Q: What is the target?

A: Acyl carrier protein, which holds growing acyl chains during biosynthesis.

Q: Here is its sequence: MVDEVRNLFIEVYKLDAECDQIATDEPLFGLSSRFGLDSMDTLRFIAVLHERYGLDIGSTNTDSFRTLDKICETLEADRKSANEGG

And here is the starting minibinder: SRVERYLREALKKVKEGIKIAGRMSLGEFKRYMEREIIPYLEKAEKEVKNRNVKKLAKMMINSMRNYGPGEYPQGKFLKNLREIVKHLIRVVQ

In silico complex, binder last:
């Protein structure tokens, strides 16, 4: 899953091939991020995740998308909730 | 639907805003968003039944209202907003 999300992130923001070494614990958005992505970029990626994975946005918080690790944890937790019938 | 209509009006105002974003002061930009874009997003948010669309619209409005010094360029901000509104339109139509 983490490789899929990493590749999706790279594709959405048209990052250079040199960015394929994104650490799973590095910040993706905001001023602490090396990618130059702002808070509206975060919301754009949330929309992509909703479309691609059926993510329930209502169960997420501001920390859910900070890193690849957090996004994958969020998507896995969402998949378990959907399977349990909410 | 009315929700789709509101989102398309918001999209129109976002596209117009992109054309002039580089010439607006911070104050002018925030007023433009509050006066020209947010009203349509709020109308869509209040009427939409899809809870994910509703939540994302609320988050967008909050981000627009919290825009301030140290944020990325106004044009880039609106270009991202444009893509999110397009997504919302696809979901509701």
């Amino acid at each position: 899953m983490v490789d899929e999300v990493r590749n999706l992130f790279i594709e959405v923001y048209k990052l250079d091939a040199e960015c394929d070494q994104i650490a799973t614990d590095e910040p993706l958005f905001g001023l602490s991020s090396r990618f130059g992505l702002d808070s509206m970029d975060t919301l754009r990626f949330i929309a992509v995740l909703h479309e691609r994975y059926g993510l329930d946005i209502g169960s997420t918080n501001t920390d859910s998308f900070r890193t690849l690790d957090k996004i994958c944890e969020t998507l896995e937790a969402d998949r378990k909730s959907a399977n349990e019938g909410g | 639907s009315r929700v789709e209509r509101y989102l398309r009006e918001a999209l129109k105002k976002v596209k117009e805003g992109i054309k002039i974003a580089g010439r607006m002061s911070l104050g002018e930009f925030k007023r433009y968003m509050e006066r020209e874009i947010i009203p349509y997003l709020e109308k869509a948010e209040k009427e939409v039944k899809n809870r994910n669309v509703k939540k994302l619209a609320k988050m967008m409005i909050n981000s627009m209202r919290n825009y301030g010094p140290g944020e990325y360029p106004q044009g880039k901000f609106l270009k991202n907003l444009r893509e999110i509104v397009k997504h919302l339109i696809r979901v509701v139509q």

Where do they meet?

A: The binder's third and fourth helices lie against a target helix bearing M40, L43, R44, A47 and H50, flanked by target loops containing D38 and I57. All structures and outcomes here come from a structural model, so they are plausible predictions that remain unmeasured. Each round makes replacements in the best binder so far, the parent, and is judged against it.

Q: If you tried N80S/L81A in the binder, what would you anticipate for binding?

A: A predicted improvement, and this becomes the parent. Both fourth-helix positions still touch target M40, and S80 keeps the hydrogen bond to target D41 while giving up the one to R44. Binder M60 and M64 now reach M40 too. Smaller side chains may let that methionine settle between the helices, though neither replacement can be credited alone.

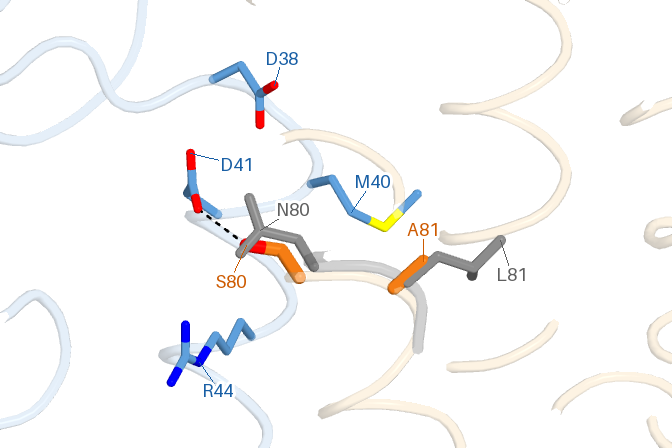
N80S/L81A, with old side chains in gray, new ones in orange, and target D38, M40, D41 and R44 in blue. These views use one predicted model apiece and draw its polar contacts as dashes; the discussion ignores those that don't recur across predictions.

Q: Should Y72P/A81I be avoided?

A: Yes, predicted binding drops. In the binder's loop, tyrosine lies along target G36, L37 and D38 and hydrogen-bonds to the backbone, whereas proline touches only D38. I81 still meets target M40. Either a stiffer loop or renewed bulk at 81 could be responsible.

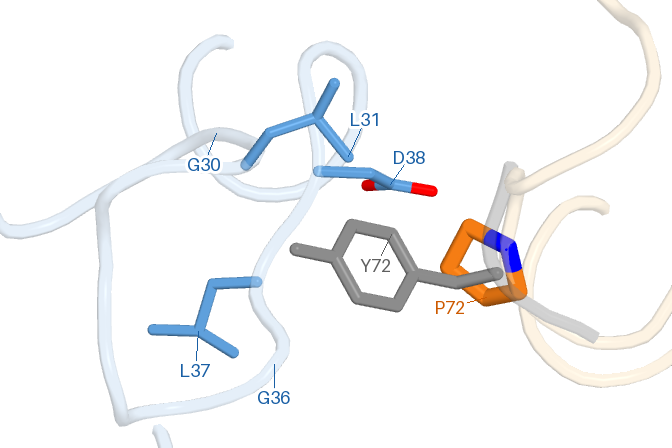
Y72P beside target G36, L37 and D38.

Q: Will the target be bound less tightly after N52Y/A81W?

A: Yes, far less tightly, the model predicts. On the third helix, Y52 stays against target H50 and I57 but lacks asparagine's hydrogen bonds to the backbone of I57 and G58. W81 touches target M40, while binder M60 loses it. Missing bonds and crowding may both contribute.

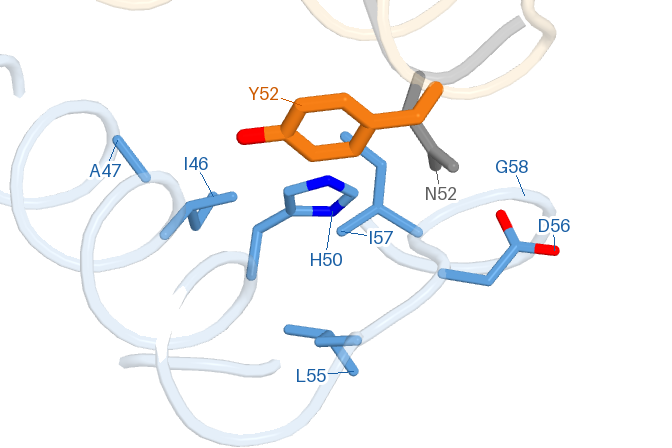
N52Y with target H50, I57 and G58.

Q: Assume H87N is introduced. Is binding predicted to drop?

A: Yes, it is. The fourth-helix histidine rests on target A47, H50 and E51, hydrogen-bonding to H50. Asparagine bonds to E51 and the A47 backbone instead, but covers less of that surface. The new polar contacts apparently do not repay the lost packing.

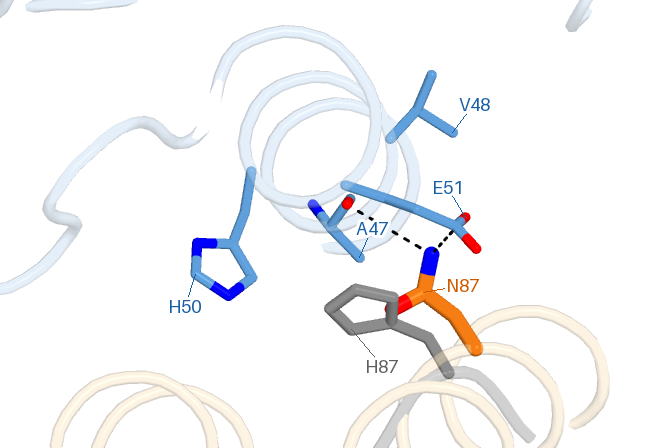
H87N facing target A47, H50 and E51.

Q: Would L56K/F77W be a step backward?

A: Yes, modelled binding worsens sharply. In the parent, L56 sits against target L43 and A47, and F77 against target M40. The variant cannot be placed reliably, so its contacts are unknown. A charge on that nonpolar patch is a likely problem, though the larger ring may also matter.

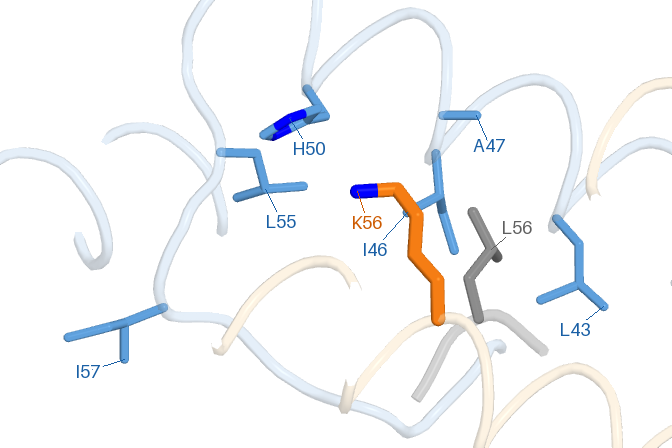
L56K near target L43, A47 and I57.

Q: Does L56W undermine what the parent already does well?

A: Yes, severely, according to the prediction. Again no dependable arrangement emerges. Tryptophan is hydrophobic but much larger than leucine, which suggests that the space beside target L43 and A47 selects for size as well.

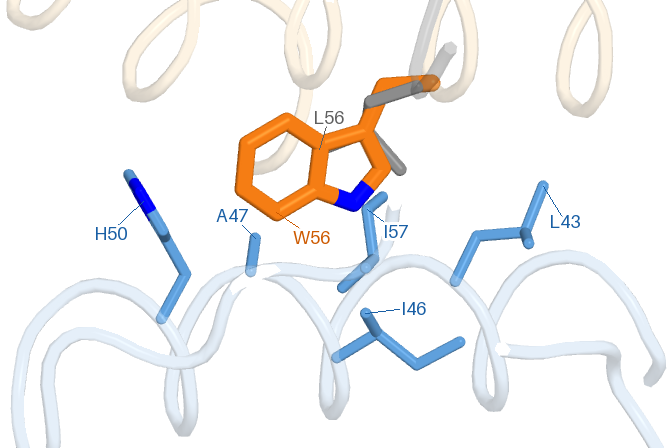
L56W with target L43, A47 and I57.

Q: What would you anticipate from R51P/M59R?

A: Essentially no change in predicted binding, so the parent stays. On the third helix, proline removes a salt bridge to target D56, while R59 preserves methionine's contact with target L43 and adds hydrogen bonds to T60. The effects may cancel, or both may be small.

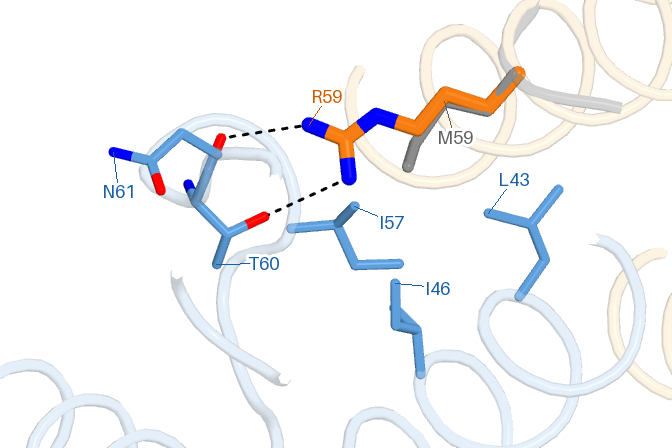
M59R alongside target L43 and T60.

Q: Is Y72M/S80I one to avoid?

A: Yes, computed binding falls steeply. M72 only grazes the target where tyrosine lay along its loop. I80 touches target M40 and R44 but cannot make serine's hydrogen bond to D41, and binder K76 loses its salt bridge to D41 too. Depriving that carboxylate of partners is plausibly costly, though the replacements are not separated.

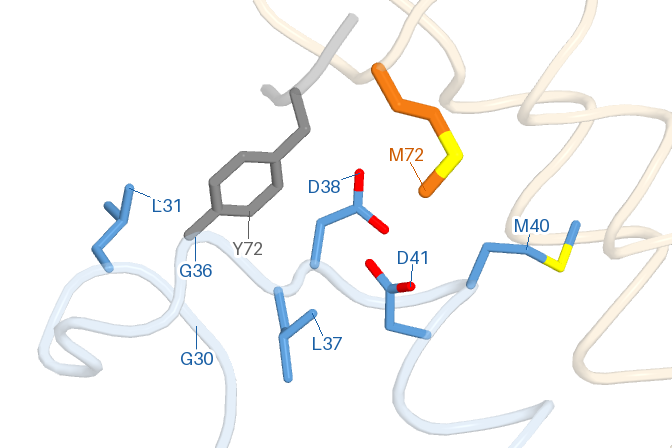
Y72M near target G36, L37, D38 and D41.

Q: Will the target be held less tightly after A81Y/H87Y?

A: Yes, much less tightly in the model. Y87 reproduces histidine's contacts with target A47, H50 and E51. Y81 touches target M40, but binder M60 and M64 no longer do. That points toward crowding at 81, without clearing the other replacement.

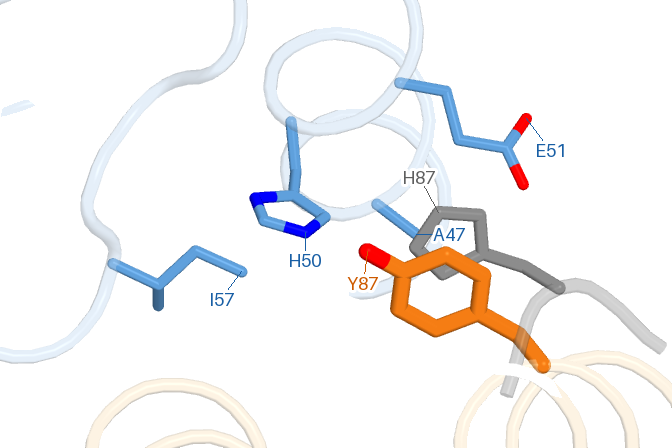
H87Y against target A47, H50 and E51.

Q: Suppose Y72S is introduced. Is binding predicted to drop?

A: No, it is predicted to rise, and S72 is carried forward. Tyrosine's broad contact with the target loop gives way to hydrogen bonds to target D38 from serine's backbone and hydroxyl. A small residue seems to let the binder's loop engage that carboxylate directly. Binder V91 also gains contact with target H50.

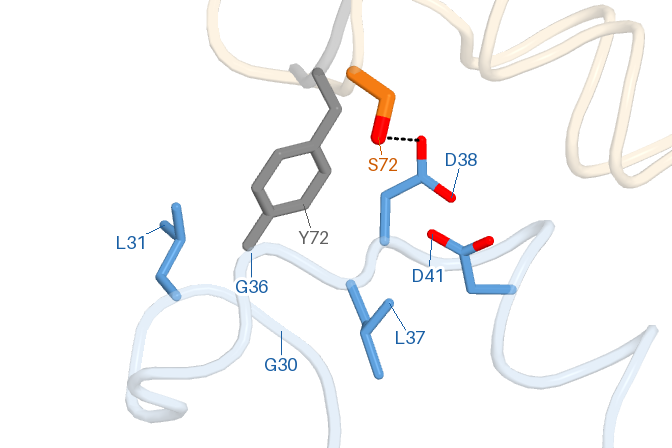
Y72S beside target G36, L37 and D38.

Q: Would L56I/S63M set this binder back?

A: Yes, predicted binding worsens. Like leucine, I56 touches target L43, A47 and I57. On the same helix, M63 trades serine's hydrogen bond to target S39 for packing against S39, M40 and L43, and binder H87 loses its bond to target H50. The cost could lie in those bonds or in isoleucine's different branching.

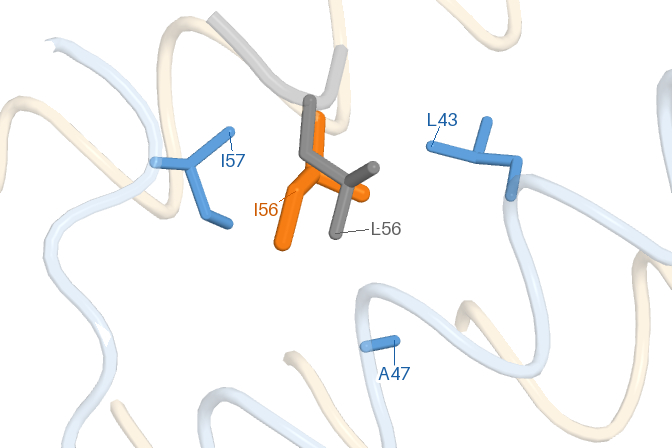
L56I among target L43, A47 and I57.

Q: Does S63E/H87I undermine the parent's strengths?

A: No, it is predicted to build on them, and it becomes the parent. E63 retains a hydrogen bond to target S39 and also leans on L43. I87 leaves target H50 but picks up V48 alongside A47 and E51, a sensible setting for a branched nonpolar side chain. Either replacement, or both, may supply the gain.

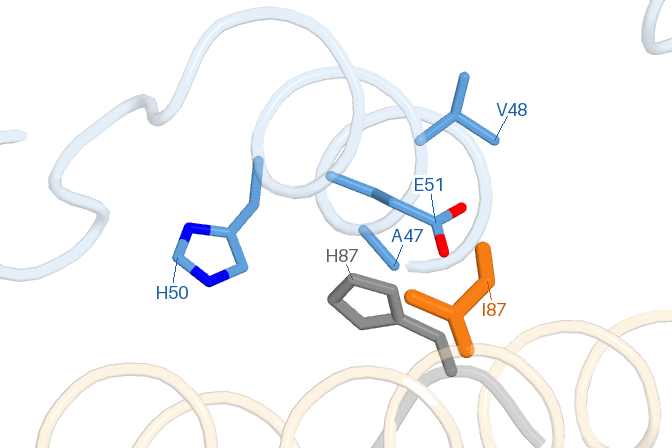
H87I with target A47, V48, H50 and E51.

Q: What outcome would you expect from N52R/M59H?

A: A large predicted decline. In the parent, N52 hydrogen-bonds to the backbone of target I57 and M59 covers target L43. The variant has no trustworthy placement, so new contacts cannot explain the result. Arginine may simply be too long for asparagine's job.

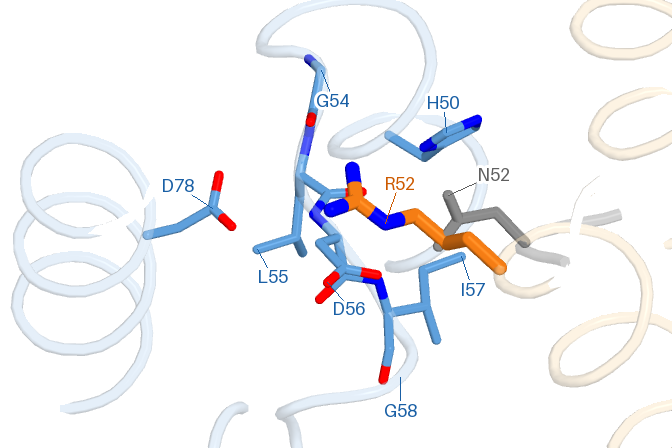
N52R, laid onto the parent's pose, near target H50, D56 and I57.

Q: Should N52L/I87T be avoided?

A: Yes, expected binding drops a long way. Leucine keeps asparagine's packing against target H50 and I57, but its side chain cannot hydrogen-bond to the backbone. T87 loses target V48. Every replacement at 52 so far accompanies a large decline, suggesting that the bond matters, although none comes alone.

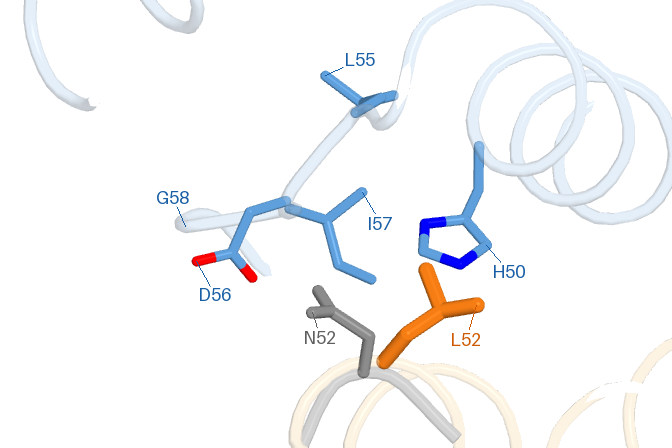
N52L beside target H50, I57 and G58.

Q: Will E71I/F77D loosen the hold on the target?

A: No, the predicted hold is about equal, and the parent is kept. In the binder's loop, I71 gives up a hydrogen bond to target S39, removes a negative charge near D38, and touches G30, G36 and D38. D77 still meets target M40 but brings a negative charge close to D38 and D41. Relief at one spot may offset repulsion at the other.

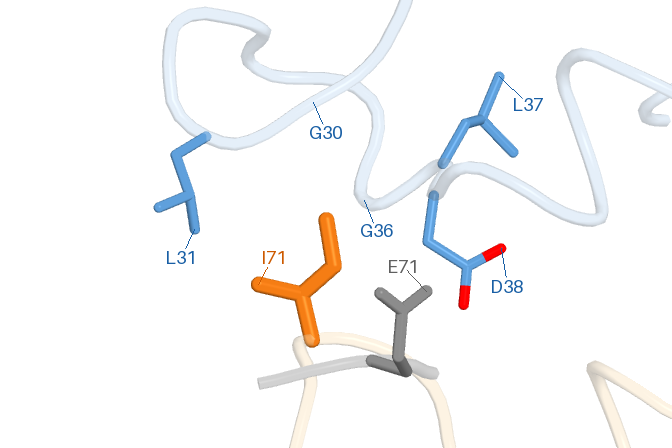
E71I, with the parent laid onto the new pose, near target G30, G36 and D38.

Q: Assume S72G is made. Is binding predicted to fall?

A: No, it is predicted to stay level, and serine remains. Glycine loses the hydroxyl's hydrogen bond to target D38 but keeps the backbone's. Serine's advantage over tyrosine therefore probably owes more to small size and backbone placement than to its hydroxyl.

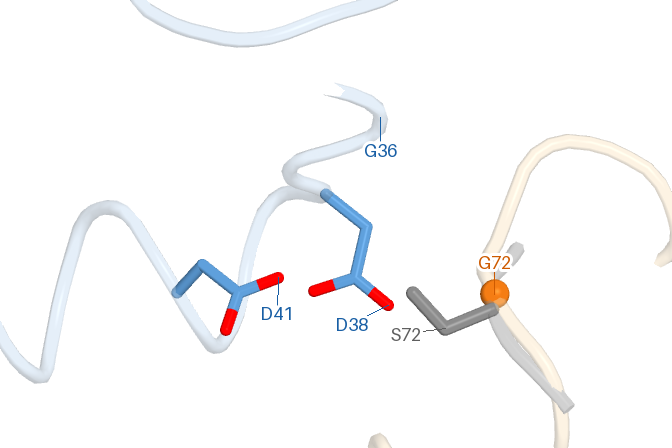
S72G with target G36, D38 and D41.

Q: Would M60K be a step backward?

A: Yes, a big one for predicted binding. The parent's third-helix M60 lies against target M40, and with lysine the model finds no convincing complex. The side chains are similar in length, so bringing charge into a nonpolar cluster is the likelier cause.

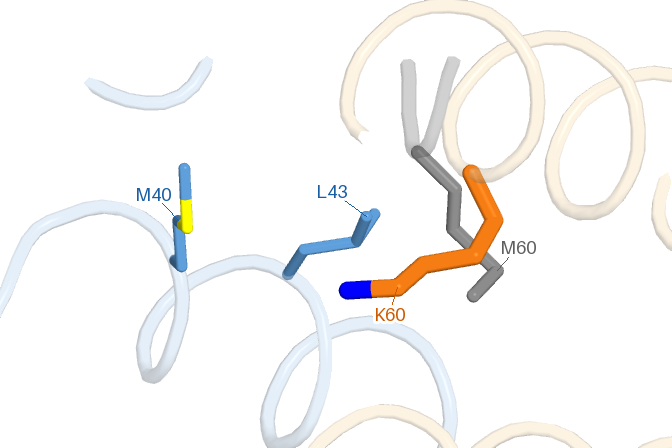
M60K next to target M40 and L43.

Q: Does I87L undercut what the parent does well?

A: Yes, modelled binding weakens. Leucine keeps target A47 and E51 but misses V48. Since the two residues are isomers, shape appears to matter here beyond hydrophobicity.

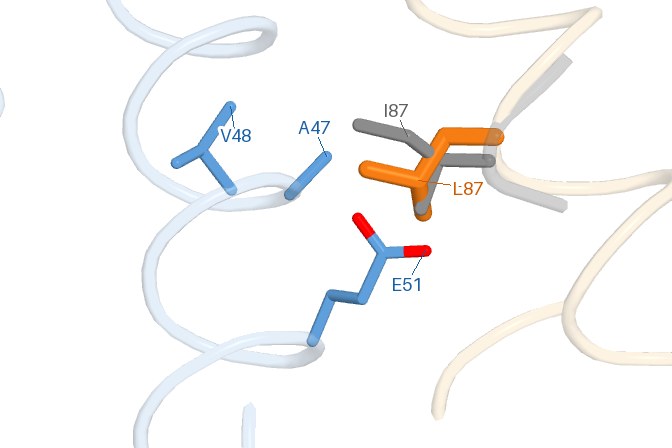
I87L facing target A47, V48 and E51.

Q: If you tried E71M/I84K, what would you anticipate?

A: A steep decline in predicted binding. The parent's fourth-helix I84 nestles among target M40, L43 and R44, and E71 bonds to target S39. The variant's placement is too uncertain to read. Lysine at 84 would probably bury a positive charge beside R44, though E71M may share the blame.

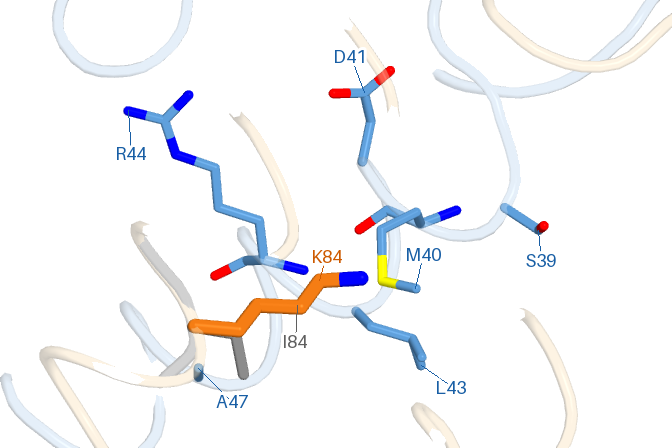
I84K, laid onto the parent's pose, among target M40, L43 and R44.

Q: Which design comes out best overall?

A: The one carrying S63E/Y72S/N80S/L81A/H87I, which is predicted to bind far better than the start and has a confidently modelled interface.

Its sequence is: SRVERYLREALKKVKEGIKIAGRMSLGEFKRYMEREIIPYLEKAEKEVKNRNVKKLAKMMINEMRNYGPGESPQGKFLKSAREIVKILIRVVQ

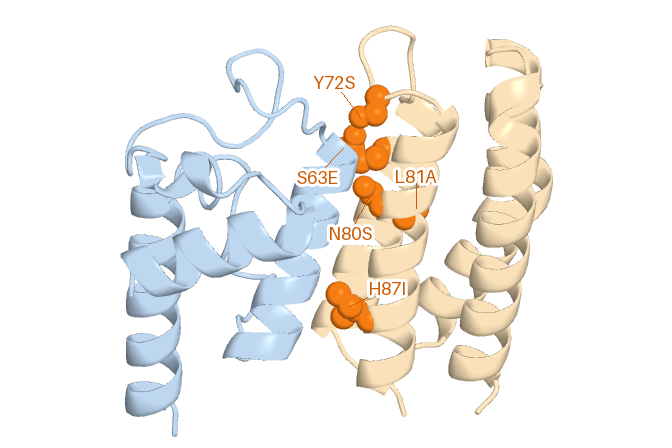
The final complex, with the target in pale blue, the binder in pale orange, and side chains that differ from the start as orange spheres.

Q: What does this target want from a binder?

A: The predictions favor a nonpolar cradle for target M40, formed by binder M60, M64, F77, A81 and I84, with small residues at 80 and 81 apparently leaving room. Binder L56 and M59 extend that surface over target A47, I57 and L43. At binder position 87, isoleucine, which reaches target V48, is preferred to leucine.

Around this core they favor well-placed polar partners: binder N52 for the backbone of target I57, binder S80 and K76 for target D41, binder E63 for target S39, and serine or glycine at 72, whose backbone can meet target D38. Binder positions 51, 59, 71 and 77 look more tolerant, though only on the evidence of paired replacements.

The clearest things to avoid in the binder are lysine at 60 and tryptophan at 56. Less directly, the predictions also argue against lysine at 56 or 84, bulky residues at 80 or 81, and giving up the asparagine at 52.